# Side-chain substitutions in a minibinder against a Vibrionaceae outer membrane protein

The target was an outer membrane protein from Vibrionaceae containing a beta-barrel domain, and the sequence used may represent only one domain of it.

Target sequence: MKKYLLALGLMMAVPFSAQASQAVGIFFGSPMSGIQYKHHDLRFSLGIDDFGLAFDKTFNLGSLTKDPGMNNLYTFVGAQYVDNKYNKLGVRGGIGFQVPVDSFEFYGEVGPTLYVVEDVDLELEGQLGFRIRF

The starting design was a 65-residue minibinder: DHIHIKVDKETLDLIFDVLADPTEETQQKLFDKLLENAGTDDPDVKAFIRFFIAIIAITRAILTQ

Modelled complex:
């Protein structure tokens, strides 16, 4: 009886663990602040203070380097659109850190954004955020 | 203050040169051009330019795996 219940519990937990890594959150920074949804290594951001959209792919540096000491670090690349006077469409990349605590996750990142509409320019941007995993 | 560097067509071509082939030569050419466009010798601006070039090289590595 007990070993079958444990086996069933482990089997039910494994699919959730393998599929888990969704999070919703808020972030603050440049060029925008707003709400965010993350699904595995894909991140979707919606700017609220100015309308904006961003789509990023994240890469865990611990996994890339085969060094568990870097598991809290990541690199990212993505594209963004922000509706303001000076900068609109751009491509972005950078490095960040994330600190998971139970269902919560704090993160901070910095990186260059290359804006490609009207005037082409390069800016240093960054954000801090908080996500709840579910 | 935010770091902001203008990118003209020559600079954009150099960005793509690094992405296509990130050698010491292509990276140095891009660094020199971005530093010229920035119009300063500020160490923080130099560090940012090197950070940007490193991100290009990382992006290349990701795209070619």
């Amino acid at each position: 009886m007990k070993k079958y219940l444990l086996a069933l519990g482990l089997m039910m937990a494994v699919p959730f663990s393998a599929q888990a890594s969704q999070a919703v959150g808020i972030f603050f920074g440049s060029p925008m602040s707003g709400i965010q949804y993350k699904h595995h290594d894909l991140r979707f951001s919606l700017g609220i203070d100015d309308f904006g959209l961003a789509f990023d792919k994240t890469f865990n540096l611990g996994s890339l380097t085969k060094d568990p000491g870097m598991n809290n670090l990541y690199t990212f690349v993505g594209a963004q659109y922000v509706d303001n006077k000076y900068n609109k469409l751009g491509v972005r990349g950078g490095i960040g850190f994330q600190v998971p605590v139970d269902s919560f996750e704090f993160y901070g990142e910095v990186g260059p954004t290359l804006y490609v509409v009207e005037d082409v320019d390069l800016e240093l941007e960054g954000q801090l955020g908080f996500r709840i995993r579910f | 203050d935010h770091i902001h560097i203008k990118v003209d067509k020559e600079t954009l071509d150099l960005i793509f040169d690094v992405l296509a082939d990130p050698t010491e030569e292509t990276q140095q050419k891009l660094f020199d051009k971005l530093l010229e466009n920035a119009g300063t010798d500020d160490p923080d601006v130099k560090a940012f330019i090197r950070f940007f070039i490193a991100i290009i090289a990382i992006t290349r590595a990701i795209l070619t795996q």

The site lay mainly on the target's strands, comprising F59, T75 to V77, G93 to I95, V110 to P112, L114 and D121 to L124, together with helical L64 and loop residue V120. All structures and binding outcomes described here were computed, and none was measured.

In the starting model, binder I3, I5 and V7 formed backbone hydrogen bonds with target L124, L122 and V120, respectively. Binder helix 2 placed L34 against target L122, while helix 3 presented F48, F51, F52, I55, I58 and I62 to the site.

## Trial 1: K9E and I55Q

Together, K9E and I55Q seemed to enhance predicted affinity greatly over the starting design. Position 9, in helix 1, had no steady target contact in either form. In helix 3, I55 had rested on target G93, G94 and P112. Glutamine kept these contacts and added hydrogen bonds to target T75 and the backbone of F76. Glycines leave a sheet's surface open, plausibly allowing a long polar side chain to reach groups that isoleucine cannot bond with, although this trial did not separate the substitutions. Both were carried forward in the current lead.

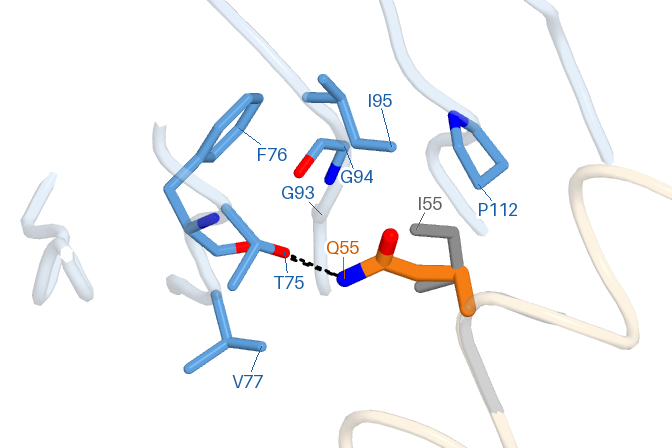
I55Q near target T75, F76, G93, G94 and P112, with the old side chain gray, the new one orange and target residues blue. Here and below, any dashes link polar atoms that lie close in one sampled model; the discussion ignores those that don't recur across predictions.

## Trial 2: Q28R and Q55T

The Q28R/Q55T variant was predicted to bind far less tightly than the current lead. Q28, in helix 2, had no lasting target contact, whereas Q55 bonded to target T75 and F76. Threonine may be too short to do the same, but the variant could not be placed reliably on the target.

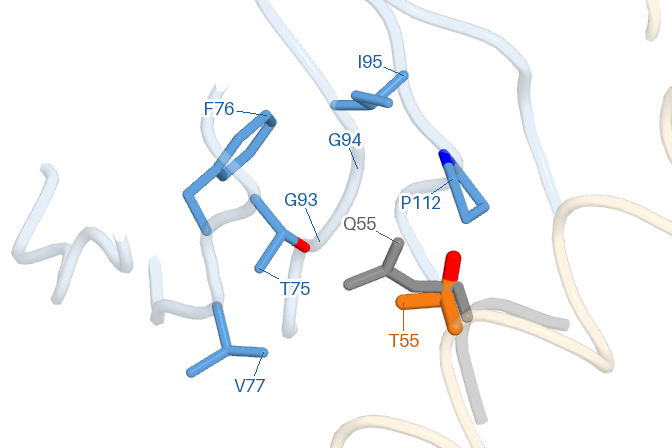
Q55T near target T75, F76, G93, G94 and P112.

## Trial 3: D32K and D44A

With D32K and D44A, modelled affinity stayed about where it was, and neither was retained. These positions, in helices 2 and 3, made no steady target contact before or after, consistent with their tolerance of altered charge.

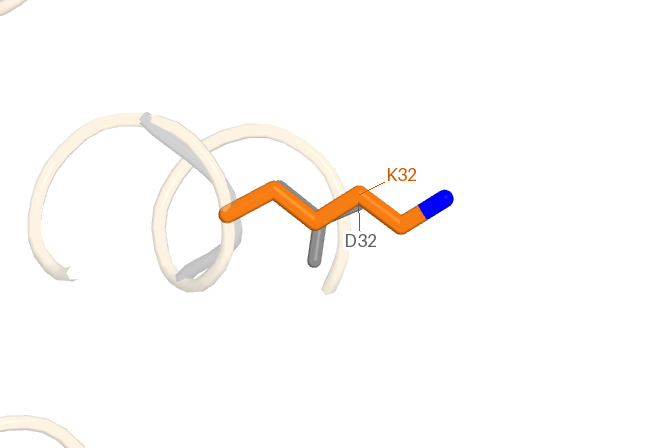
D32K, with no target residue close enough to be drawn.

## Trial 4: F51L and Q55E

F51L and Q55E seemed to leave predicted affinity intact, and the current lead was kept. F51 had covered target I95, V110, G111, P112 and L124, whereas the smaller leucine reached only P112. E55 still lay on target G93 and G94 and hydrogen-bonded to T75, but lost P112 and bonded to the backbone of G94 instead of F76. Glutamate shares glutamine's reach, which may explain why it was tolerated.

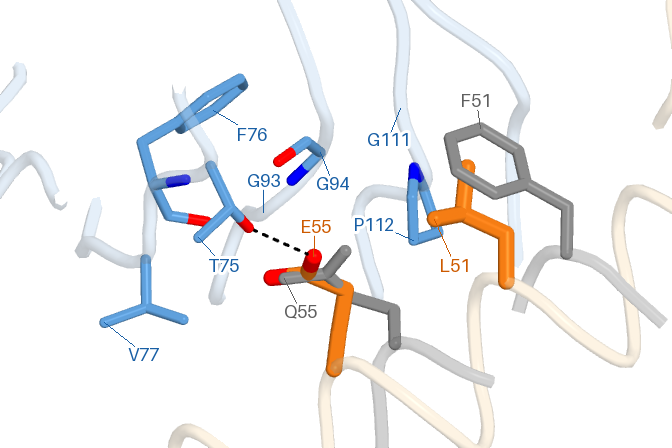
Q55E and F51L near target T75, F76, G94, G111 and P112.

## Trial 5: D1Q and D44A

The D1Q/D44A variant was expected to bind about as tightly as the current lead and was not adopted. Neither the binder's N-terminal residue nor position 44 engaged the target in either form. Binder Q55 gained a hydrogen bond to the backbone of target G94, without evident benefit.

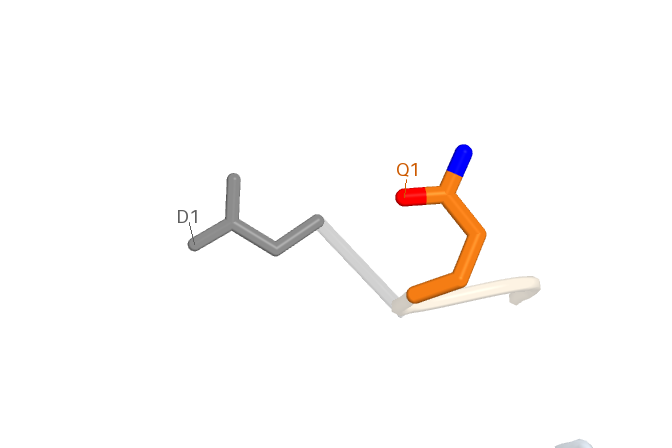
D1Q, with the old binder laid onto the new pose and no target residue near enough to draw.

## Trial 6: I15F and F48V

With I15F and F48V, predicted affinity fell sharply. I15, in helix 1, had only grazed target L114, but F48 had lain across target P112, L122, E123 and L124. Valine probably covered too little of this largely nonpolar patch, and F15 may have crowded its neighbours. No dependable pose emerged to distinguish these possibilities.

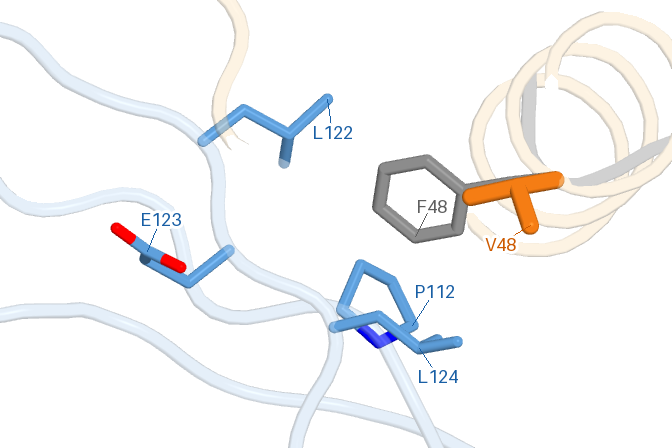
F48V near target P112, L122, E123 and L124.

## Trial 7: F48E and Q55L

F48E and Q55L seemed to diminish computed affinity severely, and the binding geometry became uncertain. Glutamate would bring a negative charge beside the target's leucines and E123, while leucine could not reproduce the hydrogen bonds to target T75 and F76. Either could have contributed.

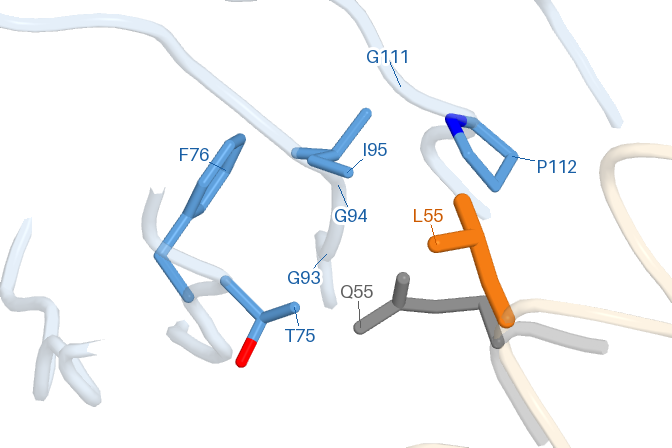
Q55L near target T75, F76, G93, G94 and P112.

## Trial 8: F48S and I58F

The F48S/I58F variant was predicted to bind much more weakly than the current lead. Small, polar serine would leave the patch around target L122 and L124 poorly covered. Binder I58 had barely reached target T75, and without a trustworthy pose the role of its larger replacement remained unknown.

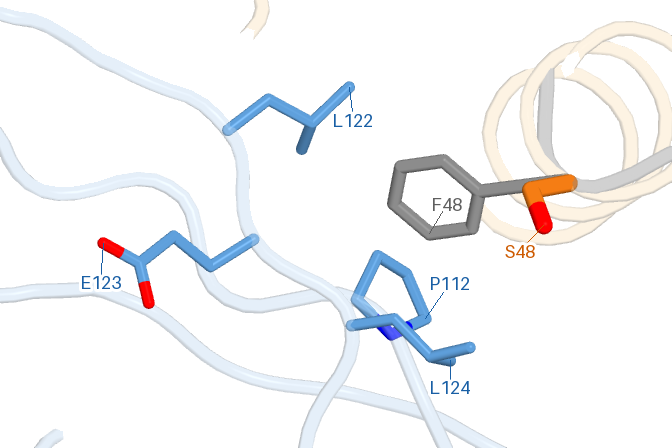
F48S, laid onto the earlier design's pose, near target P112 and L122 to L124.

## Trial 9: K6P and Q55T

With K6P and Q55T, modelled affinity dropped steeply. T55 touched only target P112, having lost the glycine contacts and the hydrogen bonds to T75 and F76. Position 6 brushed target V120 and D121 in both forms, but proline lacks a backbone amide hydrogen and may have strained the binder's strand. A new contact between binder I62 and target V77 did not compensate.

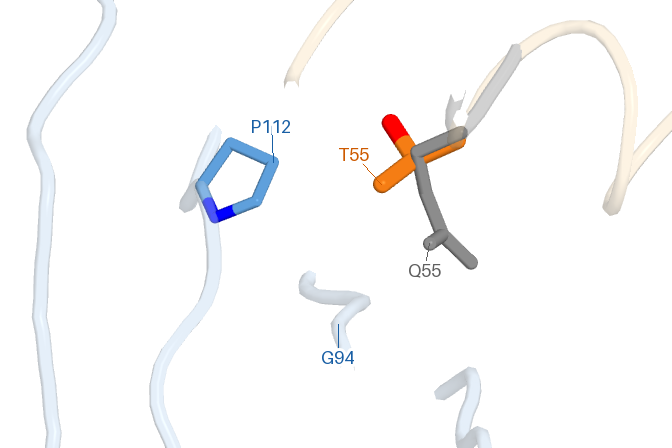
Q55T near target G94 and P112, with the old binder laid onto the new pose.

## Trial 10: F48M and F52M

F48M and F52M appeared to reduce predicted affinity greatly. M48 retained only target L124, although M52 kept target P112 and L122 and added L124. Despite some new contacts elsewhere, binder F51 lost target G111 and P112, and Q55 lost its bond to target T75. Hydrophobicity alone thus seemed insufficient, perhaps because a rigid ring at position 48 helped to seat helix 3.

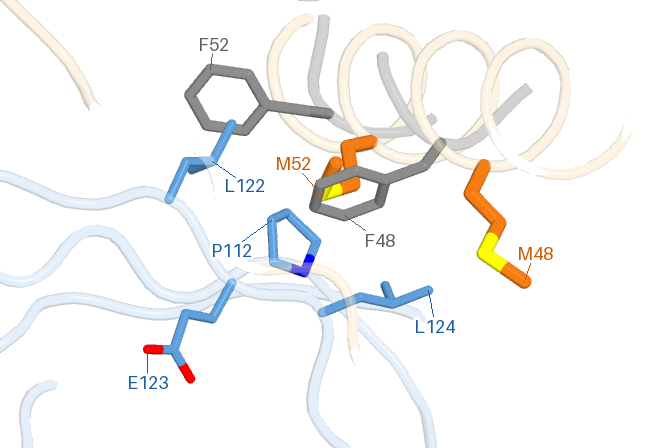
F52M and F48M near target P112, L122, E123 and L124.

## Trial 11: L34K and F48Y

The L34K/F48Y variant was expected to bind far less tightly than the current lead, and no reliable complex was obtained. Both original residues had rested on target L122. Burying a lysine charge or a tyrosine hydroxyl there could be costly, but their effects were not separable.

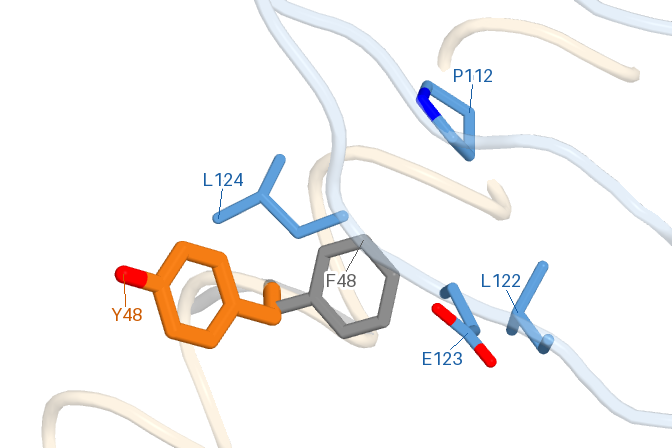
F48Y, laid onto the earlier design's pose, near target P112 and L122 to L124.

## Trial 12: V7S and F52V

With V7S and F52V, predicted affinity remained much the same, and neither was carried forward. In the loop after the binder's strand, S7 gave up target L114 and D121 but kept contact with V120, including the backbone hydrogen bond, which requires no particular side chain. V52 still reached target P112 and L122, suggesting that a ring was dispensable there.

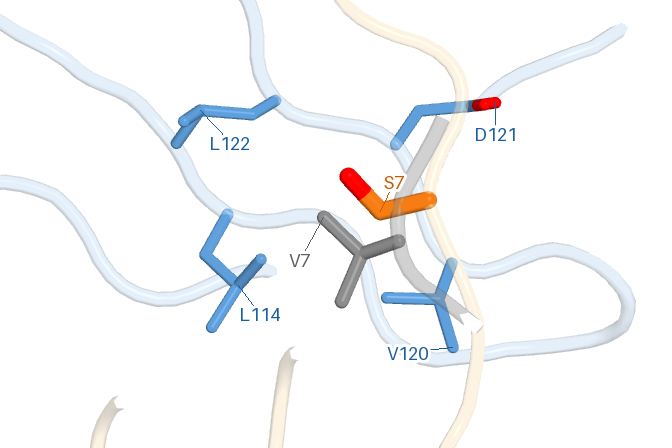
V7S near target L114, V120, D121 and L122.

## Trial 13: F48D and F52V

F48D and F52V seemed to diminish modelled affinity. V52 preserved its position's contacts, but D48 touched only target L124. As in trial 10, binder F51 lost target G111 and P112, and Q55 its bond to target T75. The earlier tolerance of F52V pointed to F48D as the likelier cause, although the contacts did not explain why this loss was milder than with the methionines.

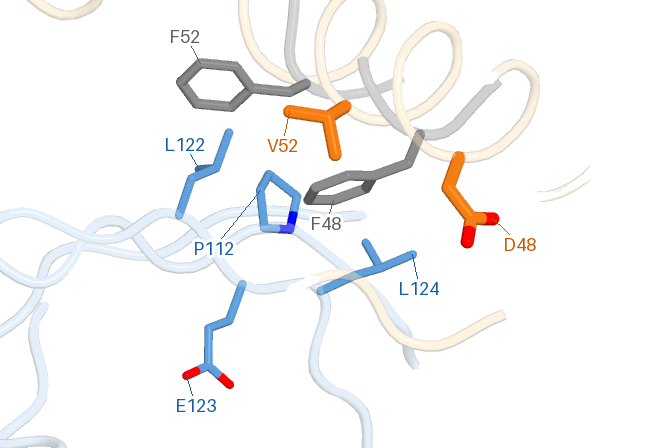
F48D and F52V near target P112, L122, E123 and L124.

## Trial 14: Q55I and A57K

The Q55I/A57K variant was predicted to bind less tightly than the current lead. Position 57, in helix 3, had no steady target contact in either form. The restored isoleucine lay on target G93, G94 and P112 without the hydrogen bonds, a loss that probably outweighed a new contact between binder I62 and target V77.

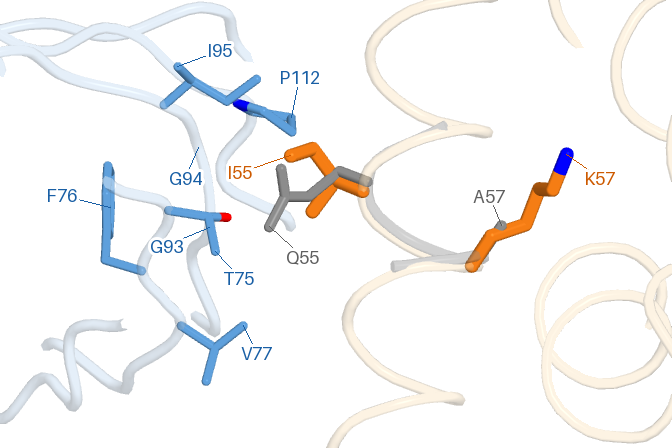
Q55I and A57K near target T75, F76, V77, G94 and P112.

## Trial 15: D1S and Q55I

With D1S and Q55I, computed affinity fell markedly. The binder's first residue remained unengaged, and I55 again preserved packing without bonding to target T75 or F76. Because E9 was still present, this supported glutamine as the main source of the gain in trial 1. The contacts did not clearly explain why the decline exceeded that in trial 14.

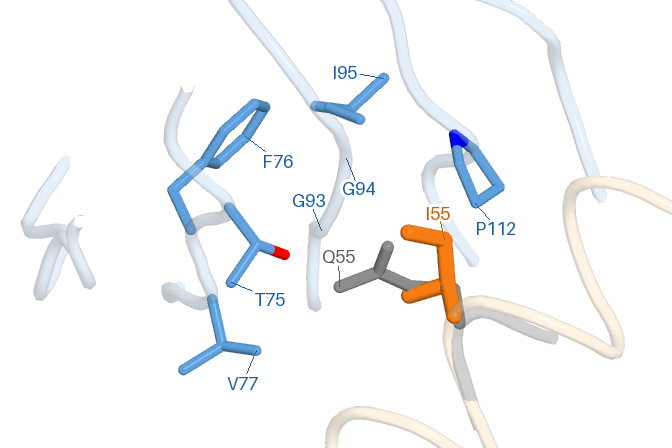
Q55I near target T75, F76, G93, G94 and P112.

## Trial 16: D1Q and L14S

D1Q and L14S seemed to enhance predicted affinity, and both joined K9E and I55Q in the current lead. Neither the N-terminus nor position 14, in helix 1, contacted the target steadily before or after, leaving the gain unexplained. D1Q had brought no benefit alongside D44A, which hinted at a role for L14S without isolating it.

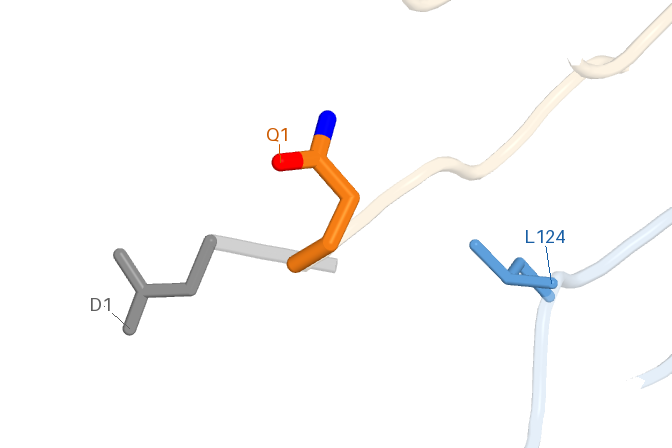
D1Q near target L124, with the old binder laid onto the new pose.

## Trial 17: L34R and T59V

The L34R/T59V variant was expected to bind far more weakly than the current lead and could not be positioned with confidence. Binder L34 had contacted target L122, and binder T59, in helix 3, target V77. As in trial 11, a long cationic side chain at position 34 may have suited its nonpolar partner poorly, though losing the threonine hydroxyl could also have mattered.

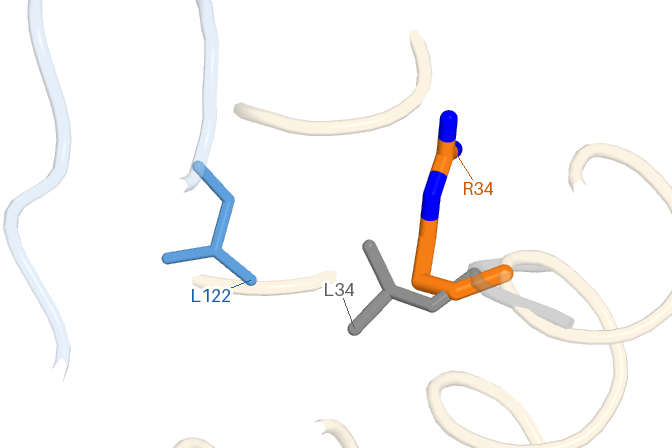
L34R, laid onto the earlier design's pose, near target L122.

## Trial 18: K6P and Q55I

With K6P and Q55I, modelled affinity declined sharply. In the current lead, Q55 hydrogen-bonded to target T75 and the backbones of F76 and G94, whereas isoleucine kept only the packing. P6 skimmed target V120 and D121, lost lysine's slight contact with D119, and may again have disturbed the binder's strand.

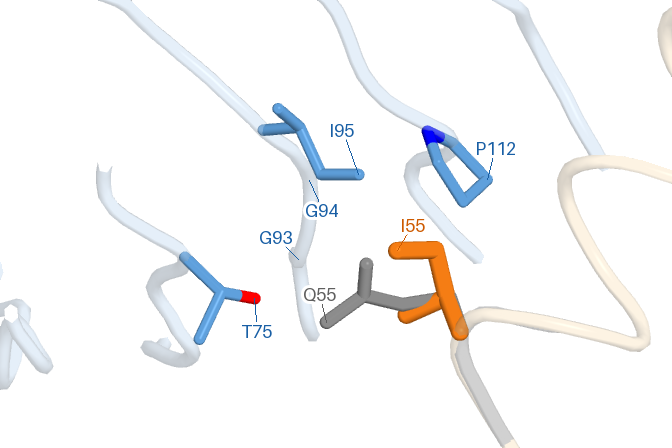
Q55I near target T75, G93, G94 and P112, with the old binder laid onto the new pose.

## Trial 19: N37Q and R60K

N37Q and R60K appeared to raise predicted affinity, and both were retained. These conservative substitutions, in helices 2 and 3, involved no steady target contact before or after. Binder L12 newly met target V120, so an indirect adjustment of helix 1 was possible, but neither substitution could be credited individually.

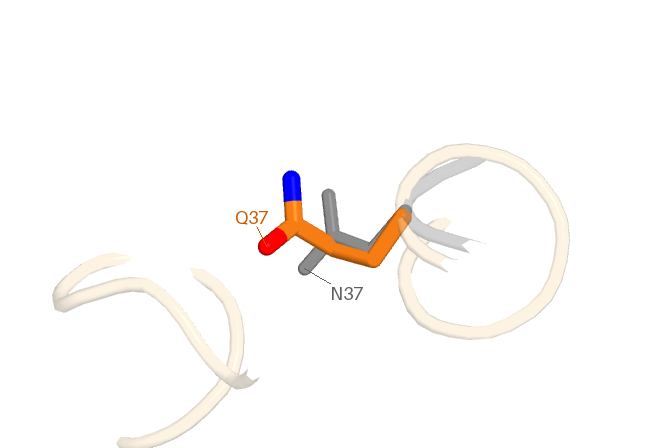
N37Q, with no target residue close enough to be drawn.

## The final design and the preferences of the site

The best design came from trial 19 and carried D1Q, K9E, L14S, N37Q, I55Q and R60K. Its interface was modelled confidently, and it was predicted to bind far more tightly than the starting design.

Final sequence: QHIHIKVDEETLDSIFDVLADPTEETQQKLFDKLLEQAGTDDPDVKAFIRFFIAQIAITKAILTQ

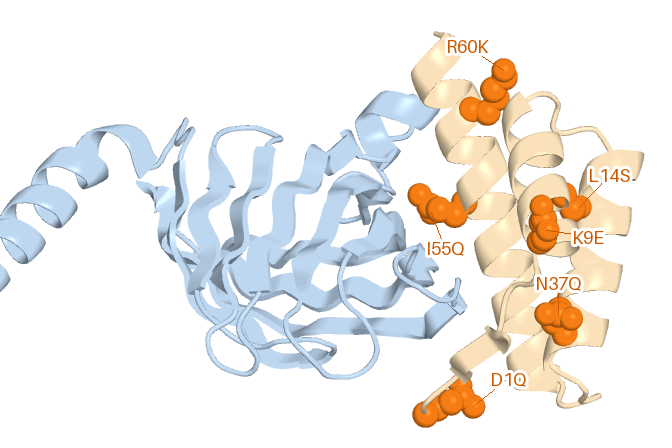
The final complex, with the target pale blue, the binder pale orange and side chains that differ from the start as orange spheres.

The predictions favored a binder that paired with target V120 to L124 through the backbones of I3, I5 and V7. In the final model, H4 also hydrogen-bonded to target D121 and E123, and K6 formed a salt bridge with target D121. The clearest side-chain preferences lay in helix 3: phenylalanine at position 48, spanning target P112 and L122 to L124, and a long polar residue at position 55, reaching over target G93 and G94 to T75. Glutamine served there, as did glutamate alongside F51L. Nonpolar binder residues 34, 51 and 52 supplied further packing, with smaller side chains tolerated at 51 and 52.

Every variant that replaced F48, or placed threonine, leucine or isoleucine at position 55, was disfavored. Proline at binder position 6 and positive charge at position 34 also appeared best avoided, although each was tested only alongside another interface substitution.